Engineer: The target is an N-acetyltransferase domain-containing protein, possibly just one domain of it: MSGTTAAANVRDNKALNRFELDAHGEIAFASYRRTGGRVVITHTETPPPLRGRGIASSLVRGALDLIRAEGAKVGAGCGFVADYLDTHPEYADLTA

The starting binder is a nanobody, numbered sequentially along its chain: EVQLVESGGGLVQAGGSLRLSCVASGIISDFPNLAWYRQPPGNERDWVATIYRDILVYADSVKGRFTVSRDNAKNTLYLQMNSLEPEDTATYYCWDAKLKIWGQGTLVTVSS

Modelled complex:
């Protein structure tokens, strides 16, 4: 069984339309809208106890890995995701 | 209380241009997290462009035709739309992802 991507513990909560990452008893999340074959991430939330620890970056990386795995593209609907894509060209194939 | 107010929409012929403005009235953050979205008639609101610090990102459908910019002194976000097509007809919204607020929208209608 070969894996093409190391997935973080990020999960897709389809009931709430958000990707979630549990860390240190808190949940960081990235909310989205789906339009056609694109997942537009509209904002990210990192609870204060999780800030400054790279959790938001891990969340976005895991979200992008899940988006790739389902064959979708990503829309950078907020600045944090736009910044992440700008600094991580390995995800340039997902931009639409 | 922060409000986002879009303006500059209207009726334009295909091939024409419009410039939309989004003015933030109230206290905004030092690192505004602003984007343009649009909602075509009968469709879902979809992302158009994001500006964050010096980073500019566009949906593929508008690349090369639309330009986002910001005037920090006026707390105003702009969307310059050139080479407009009927498919660009939509209500255009400004979104602040930190405050999680939308503006009320400005209607753009592109006739053939």
């Amino acid at each position: 069984m070969s894996g093409t991507t190391a997935a973080a513990n990020v999960r897709d909560n389809k009931a709430l339309n958000r990707f979630e990452l549990d860390a240190h008893g808190e949940i960081a999340f990235a909310s989205y809208r789906r339009t056609g074959g694109r997942v537009v991430i509209t904002h990210t939330e990192t609870p204060p106890p999780l800030r400054g620890r790279g959790i938001a970056s891990s969340l976005v990386r895991g979200a992008l890995d899940l988006i790739r795995a389902e064959g979708a593209k990503v829309g950078a609907g907020c600045g944090f995701v736009a910044d992440y894509l700008d600094t991580h060209p390995e995800y340039a194939d997902l931009t639409a | 209380e922060v409000q986002l107010v879009e303006s500059g929409g209207g009726l334009v012929q295909a091939g024409g241009s419009l410039r939309l403005s989004c003015v933030a009235s109230g206290i905004i953050s030092d690192f505004p997290n602003l984007a343009w979205y649009r909602q075509p008639p009968g469709n879902e609101r979809d992302w158009v462009a994001t500006i964050y610090r010096d980073i500019l990102v566009y949906a593929d459908s508008v690349k090369g035709r639309f330009t986002v910019s910001r005037d920090n002194a006026k707390n105003t976000l702009y969307l310059q739309m050139n080479s407009l097509e009927p498919e660009d007809t939509a209500t255009y919204y400004c979104w602040d992802a930190k405050l999680k607020i939308w503006g009320q929208g400005t209607l753009v209608t592109v006739s053939s």

How does it sit?

Analyst: Every structure and effect on binding here is computed rather than measured. The binder's framework Y37 and W47 lie against target V40 and hydrogen-bond to the backbone of target G77 and A76, respectively. Binder N33, T50 and W95 add backbone hydrogen bonds to target G79, A76 and T42, in that order. In CDR2, Y52, I55 and V57 cover the target helix running from G79 to D86. Salt bridges join binder D46 to target R38, and binder K100 to target E45.

Engineer: Should I prioritize the binder mutations R53->K and L56->T?

Analyst: Yes, predicted binding rises, and this mutant becomes the template. Neither CDR2 position touches the target consistently, before or after, and binder I55 loses its contact with target A82. The contacts don't explain the gain, and neither mutation can be credited alone.

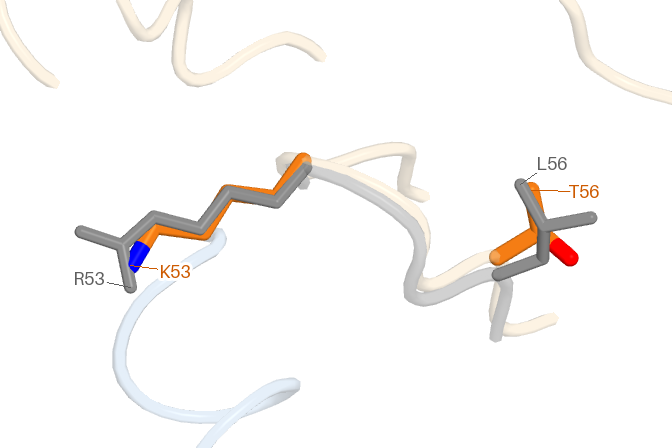
R53->K and L56->T, with old side chains gray and new ones orange; target residues, blue in these close-ups, are too distant to appear. These views use one predicted model apiece and draw its polar contacts as dashes; the text follows the consensus of the predictions, so the two can differ.

Engineer: Is predicted binding worse or better with P32->N?

Analyst: Better, so it joins K53 and T56 in the template. Neither residue at this CDR1 position keeps contact with the target. Removing proline's ring may let the loop settle beside binder N33, but that is an inference.

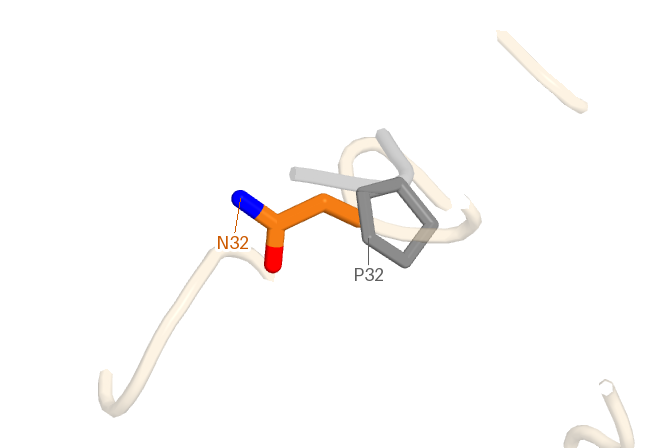
P32->N, with no target residue near enough to draw.

Engineer: What's the likely effect of Y52->R with I55->E?

Analyst: Likely a large loss in binding, with no reliable placement of the binder. In the template, Y52 rests against target G79 and D83, and I55 against target D83 and D86. Glutamate could be repelled by those aspartates, and arginine gives up the flat ring, but the effects aren't separable.

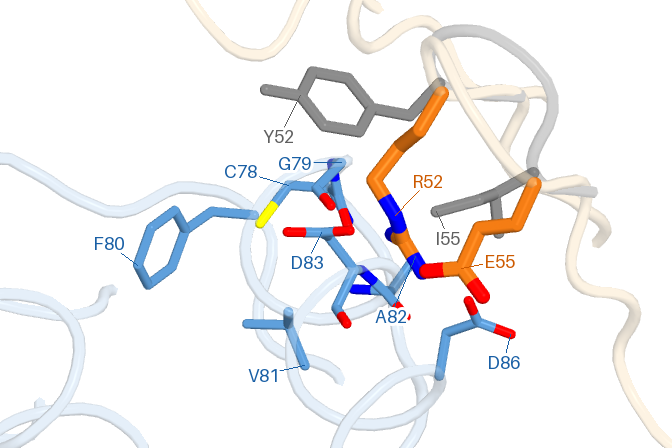
Y52->R and I55->E overlaid on the template's pose, beside target C78 through D83 and D86.

Engineer: Does the I55->P, W95->R mutant enhance predicted binding?

Analyst: No, it reduces it sharply, and the pose becomes uncertain. The template's W95, in CDR3, lies against target T42 and H43 and hydrogen-bonds to the T42 backbone. Arginine lacks that broad ring, while proline could distort CDR2 where I55 meets the target helix. Either might be responsible.

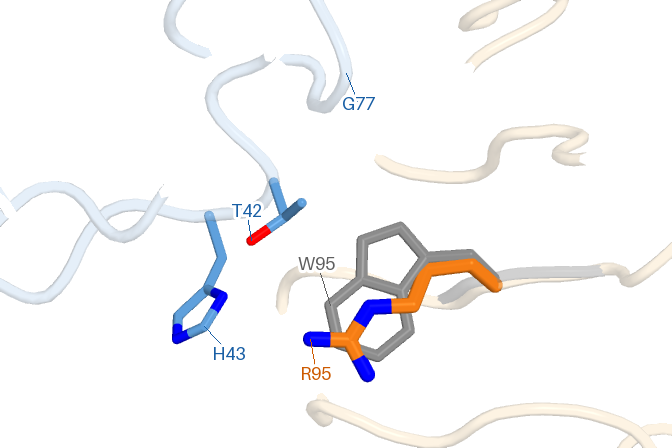
W95->R overlaid on the template's pose, near target T42, H43 and G77.

Engineer: Would the K100->N mutant be expected to bind less well than the template?

Analyst: Yes, far less well, with no dependable pose. Binder K100 reaches from CDR3 along target H43 and forms a salt bridge with target E45. Asparagine is shorter and neutral, so it probably supplies neither the reach nor the charge.

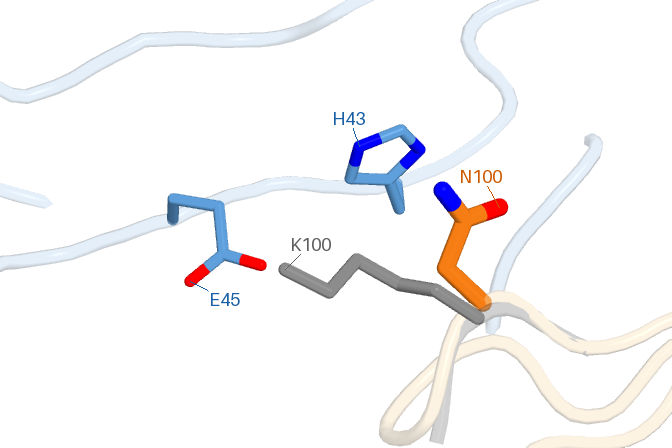
K100->N overlaid on the template's pose, near target H43 and E45.

Engineer: Is N33->T with I55->F predicted to disrupt association?

Analyst: Yes, severely, and no convincing complex emerges. Threonine may be too short to keep binder N33's hydrogen bond to the target G79 backbone. Phenylalanine may crowd target D83 and D86, where isoleucine fits. This pair can't tell us which matters more.

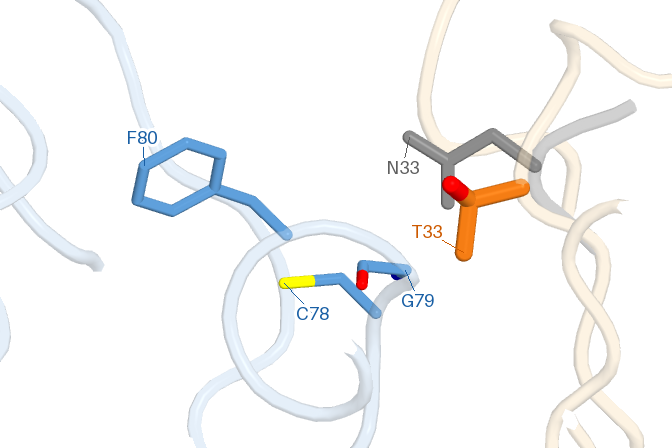
N33->T overlaid on the template's pose, near target C78, G79 and F80.

Engineer: Should I prioritize T50->L with A59->W?

Analyst: No, predicted binding falls steeply, leaving the placement unresolved. In CDR2, T50 hydrogen-bonds to the target A76 backbone and touches target C78, while A59 only grazes target R38 and A96. Leucine removes the hydroxyl and tryptophan adds considerable bulk, so both are suspects.

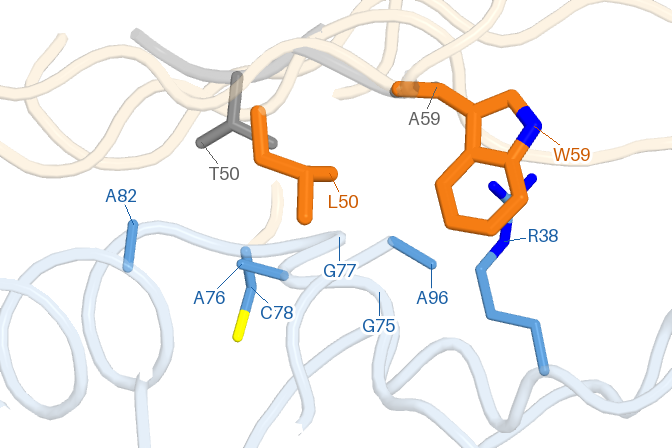
T50->L and A59->W overlaid on the template's pose, near target R38, G75 through C78, A82 and A96.

Engineer: Is modelled binding worse or better with F31->R?

Analyst: Much worse, and the binder has no trustworthy pose. The template's F31 makes no lasting contact with the target, so the contacts don't account for this. Perhaps its ring supports the shape of CDR1 in a way a charged side chain cannot.

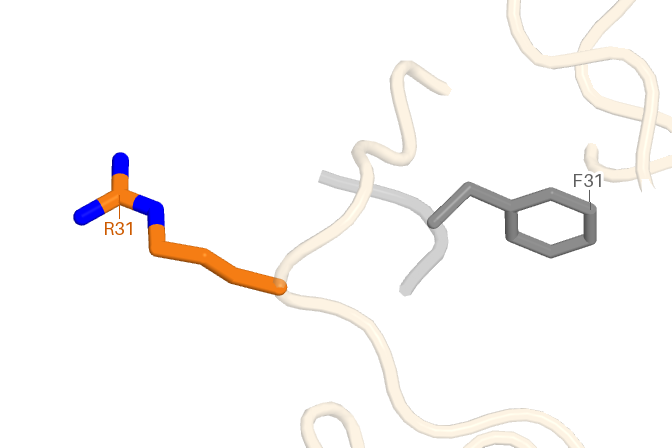
F31->R overlaid on the template's pose, with no target residue near enough to draw.

Engineer: What's the likely effect of T50->K?

Analyst: Likely a large loss in binding, again without a credible pose. Binder T50 sits close against target A76 and C78. Lysine can donate hydrogen bonds, but its long chain probably overshoots the backbone that threonine reaches and puts a charge in a tight space.

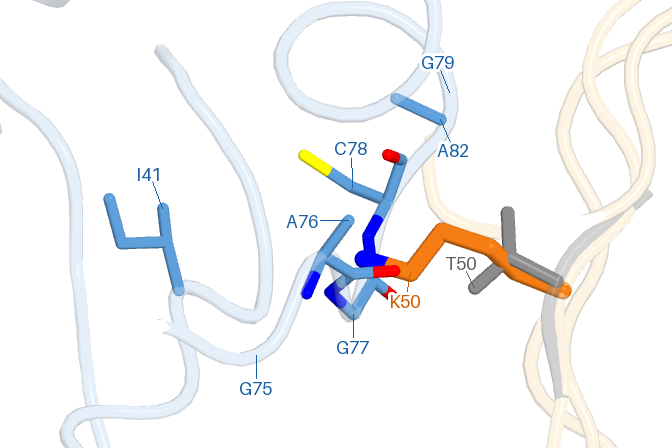
T50->K overlaid on the template's pose, near target I41, G75 through G79 and A82.

Engineer: Does the T50->E mutant enhance predicted binding?

Analyst: No, it greatly reduces it. The binder adopts a different pose, where E50 touches and hydrogen-bonds to target H88 instead of A76 and C78. The original site seems to suit a long negative side chain no better than a positive one, and the new bond doesn't compensate.

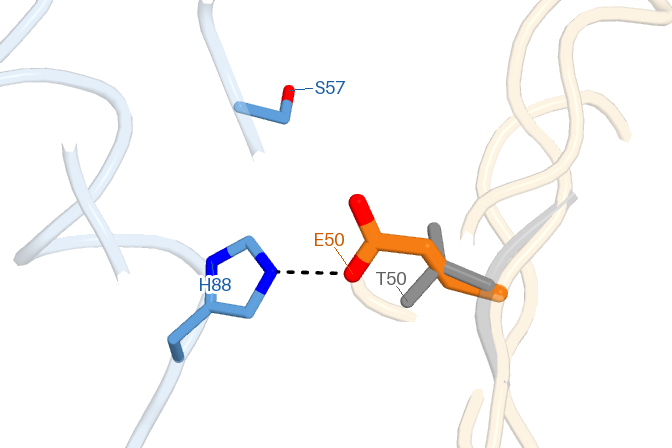
T50->E near target S57 and H88, with the old binder overlaid on the new pose.

Engineer: Would the A35->I, Y52->F mutant be expected to bind less well than the template?

Analyst: Yes, by a wide margin, and it sits differently. Binder A35, in CDR1, only brushes target G77, whereas I35 presses against it. F52 leaves target G79 and D83 for R38, G75 and A76. Extra bulk at position 35 or the missing hydroxyl at 52 could drive the move.

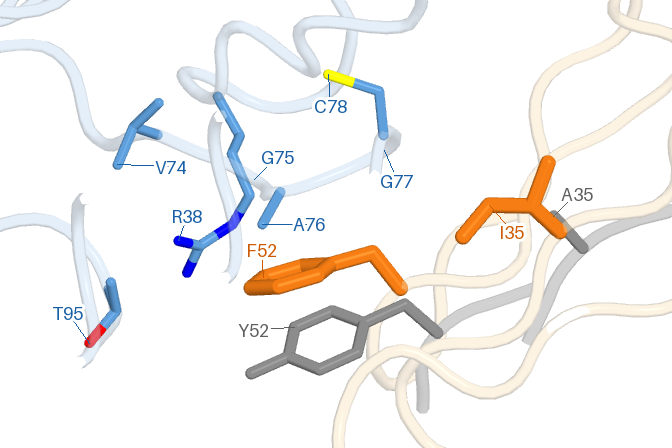
A35->I and Y52->F near target R38, V74 through C78 and T95, with the old binder overlaid on the new pose.

Engineer: Is Y52->P with A59->V predicted to disrupt association?

Analyst: Yes, strongly, and the binding arrangement is unclear. Proline cannot cover target G79 and D83 as tyrosine does, and may bend CDR2. Valine adds bulk near target R38 and A96. Their separate costs are unknown.

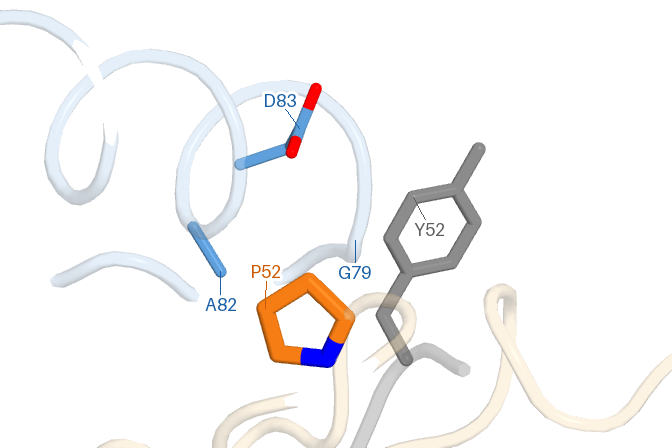
Y52->P overlaid on the template's pose, near target G79, A82 and D83.

Engineer: Should I prioritize N33->D with Y52->H?

Analyst: No, predicted binding drops a long way, and the pose shifts. Binder D33 only skims target G79, without the hydrogen bond, and H52 loses tyrosine's hold on the helix. Binder D46 also loses its salt bridge to target R38, and binder W47 its bond to target A76. Binder R45 moves away from the like-charged target R33, evidently too little relief. Aspartate's lack of a side-chain donor or histidine's smaller ring could start the slip.

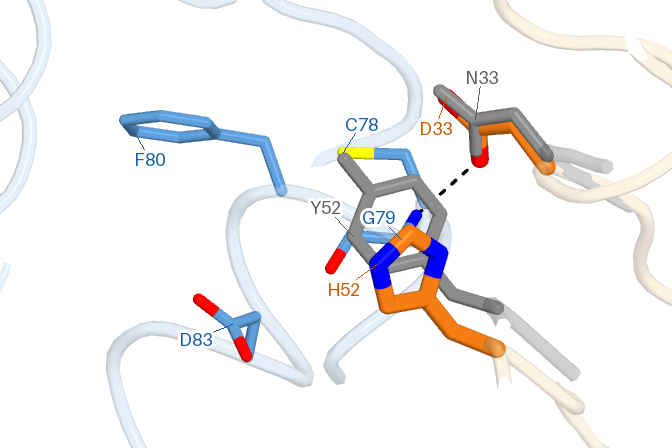
N33->D and Y52->H near target C78, G79, F80 and D83.

Engineer: Is predicted binding worse or better with K100->H?

Analyst: Far worse, with the pose in doubt. Histidine is shorter than lysine and mostly uncharged at neutral pH. Like asparagine, it probably can't maintain the salt bridge to target E45 while lying along target H43.

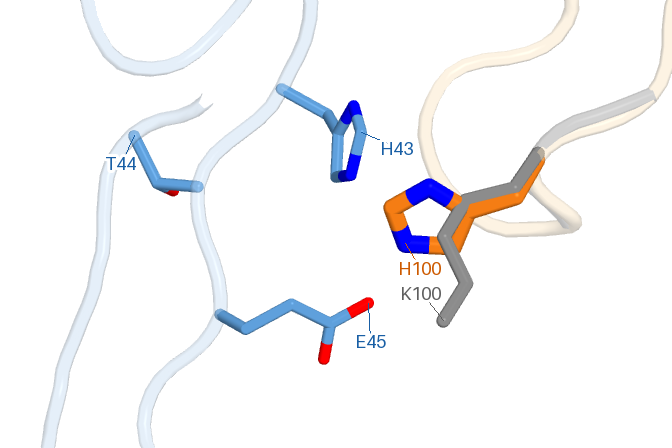
K100->H overlaid on the template's pose, near target H43, T44 and E45.

Engineer: What's the likely effect of T50->L alone?

Analyst: Likely a large loss in binding, with no settled pose, so leucine is damaging even without A59->W. Nonpolar, positive and negative replacements all fare badly here. All are larger than threonine and lack its hydroxyl, suggesting that the space by target A76 and C78 needs a small hydrogen-bonding residue.

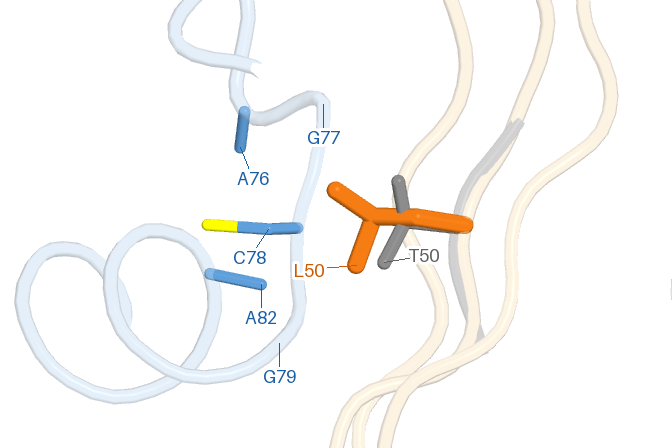
T50->L overlaid on the template's pose, near target A76 through G79 and A82.

Engineer: Does the N33->F mutant enhance predicted binding?

Analyst: No, it reduces it heavily, and the binder can't be placed with confidence. Phenylalanine's side chain cannot hydrogen-bond to the target G79 backbone and may crowd it. That fits the threonine and aspartate mutants, although only this one isolates position 33.

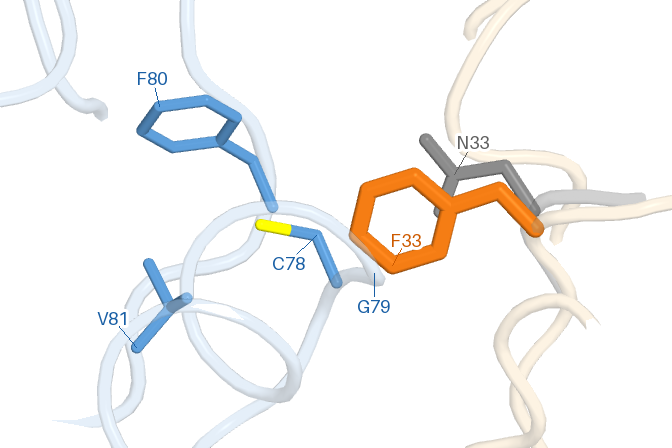
N33->F overlaid on the template's pose, near target C78 through V81.

Engineer: Which design is best overall?

Analyst: The template with P32->N, R53->K and L56->T, which has a confidently modelled interface and is predicted to bind far better than the start: EVQLVESGGGLVQAGGSLRLSCVASGIISDFNNLAWYRQPPGNERDWVATIYKDITVYADSVKGRFTVSRDNAKNTLYLQMNSLEPEDTATYYCWDAKLKIWGQGTLVTVSS

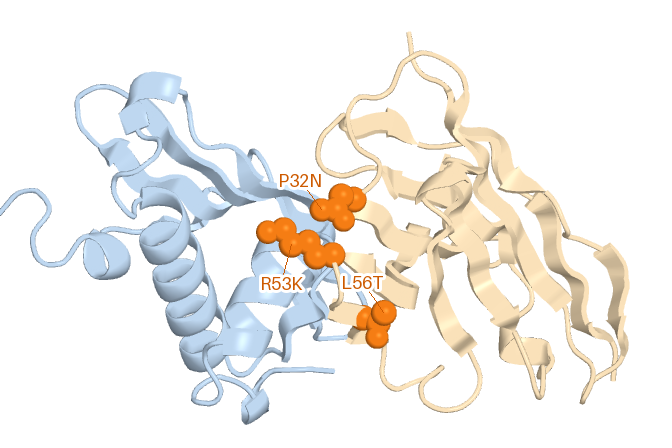
The final complex, target pale blue and binder pale orange, with side chains that differ from the start as orange spheres.

Engineer: What does this target want from a binder?

Analyst: The predictions favor side chains that fit closely against its exposed backbone from A76 to G79. On the binder, that means a compact amide at N33 and a small hydroxyl-bearing residue at T50, along with a long, positive K100 for target E45. Single mutations support each of these.

They also favor keeping aromatic Y52 and branched I55 against the helix, W95 by target T42 and H43, and small A35 and A59, though these change only in pairs. Binder Y37, W47 and D46 provide aromatic contact and a salt bridge, but are untested.

Avoid bulk or charge at binder position 50, a large ring at 33, short neutral residues at 100, and arginine in place of F31. The predicted gains come from loop positions beside the contact residues, with the main hydrogen bonds and salt bridges left intact.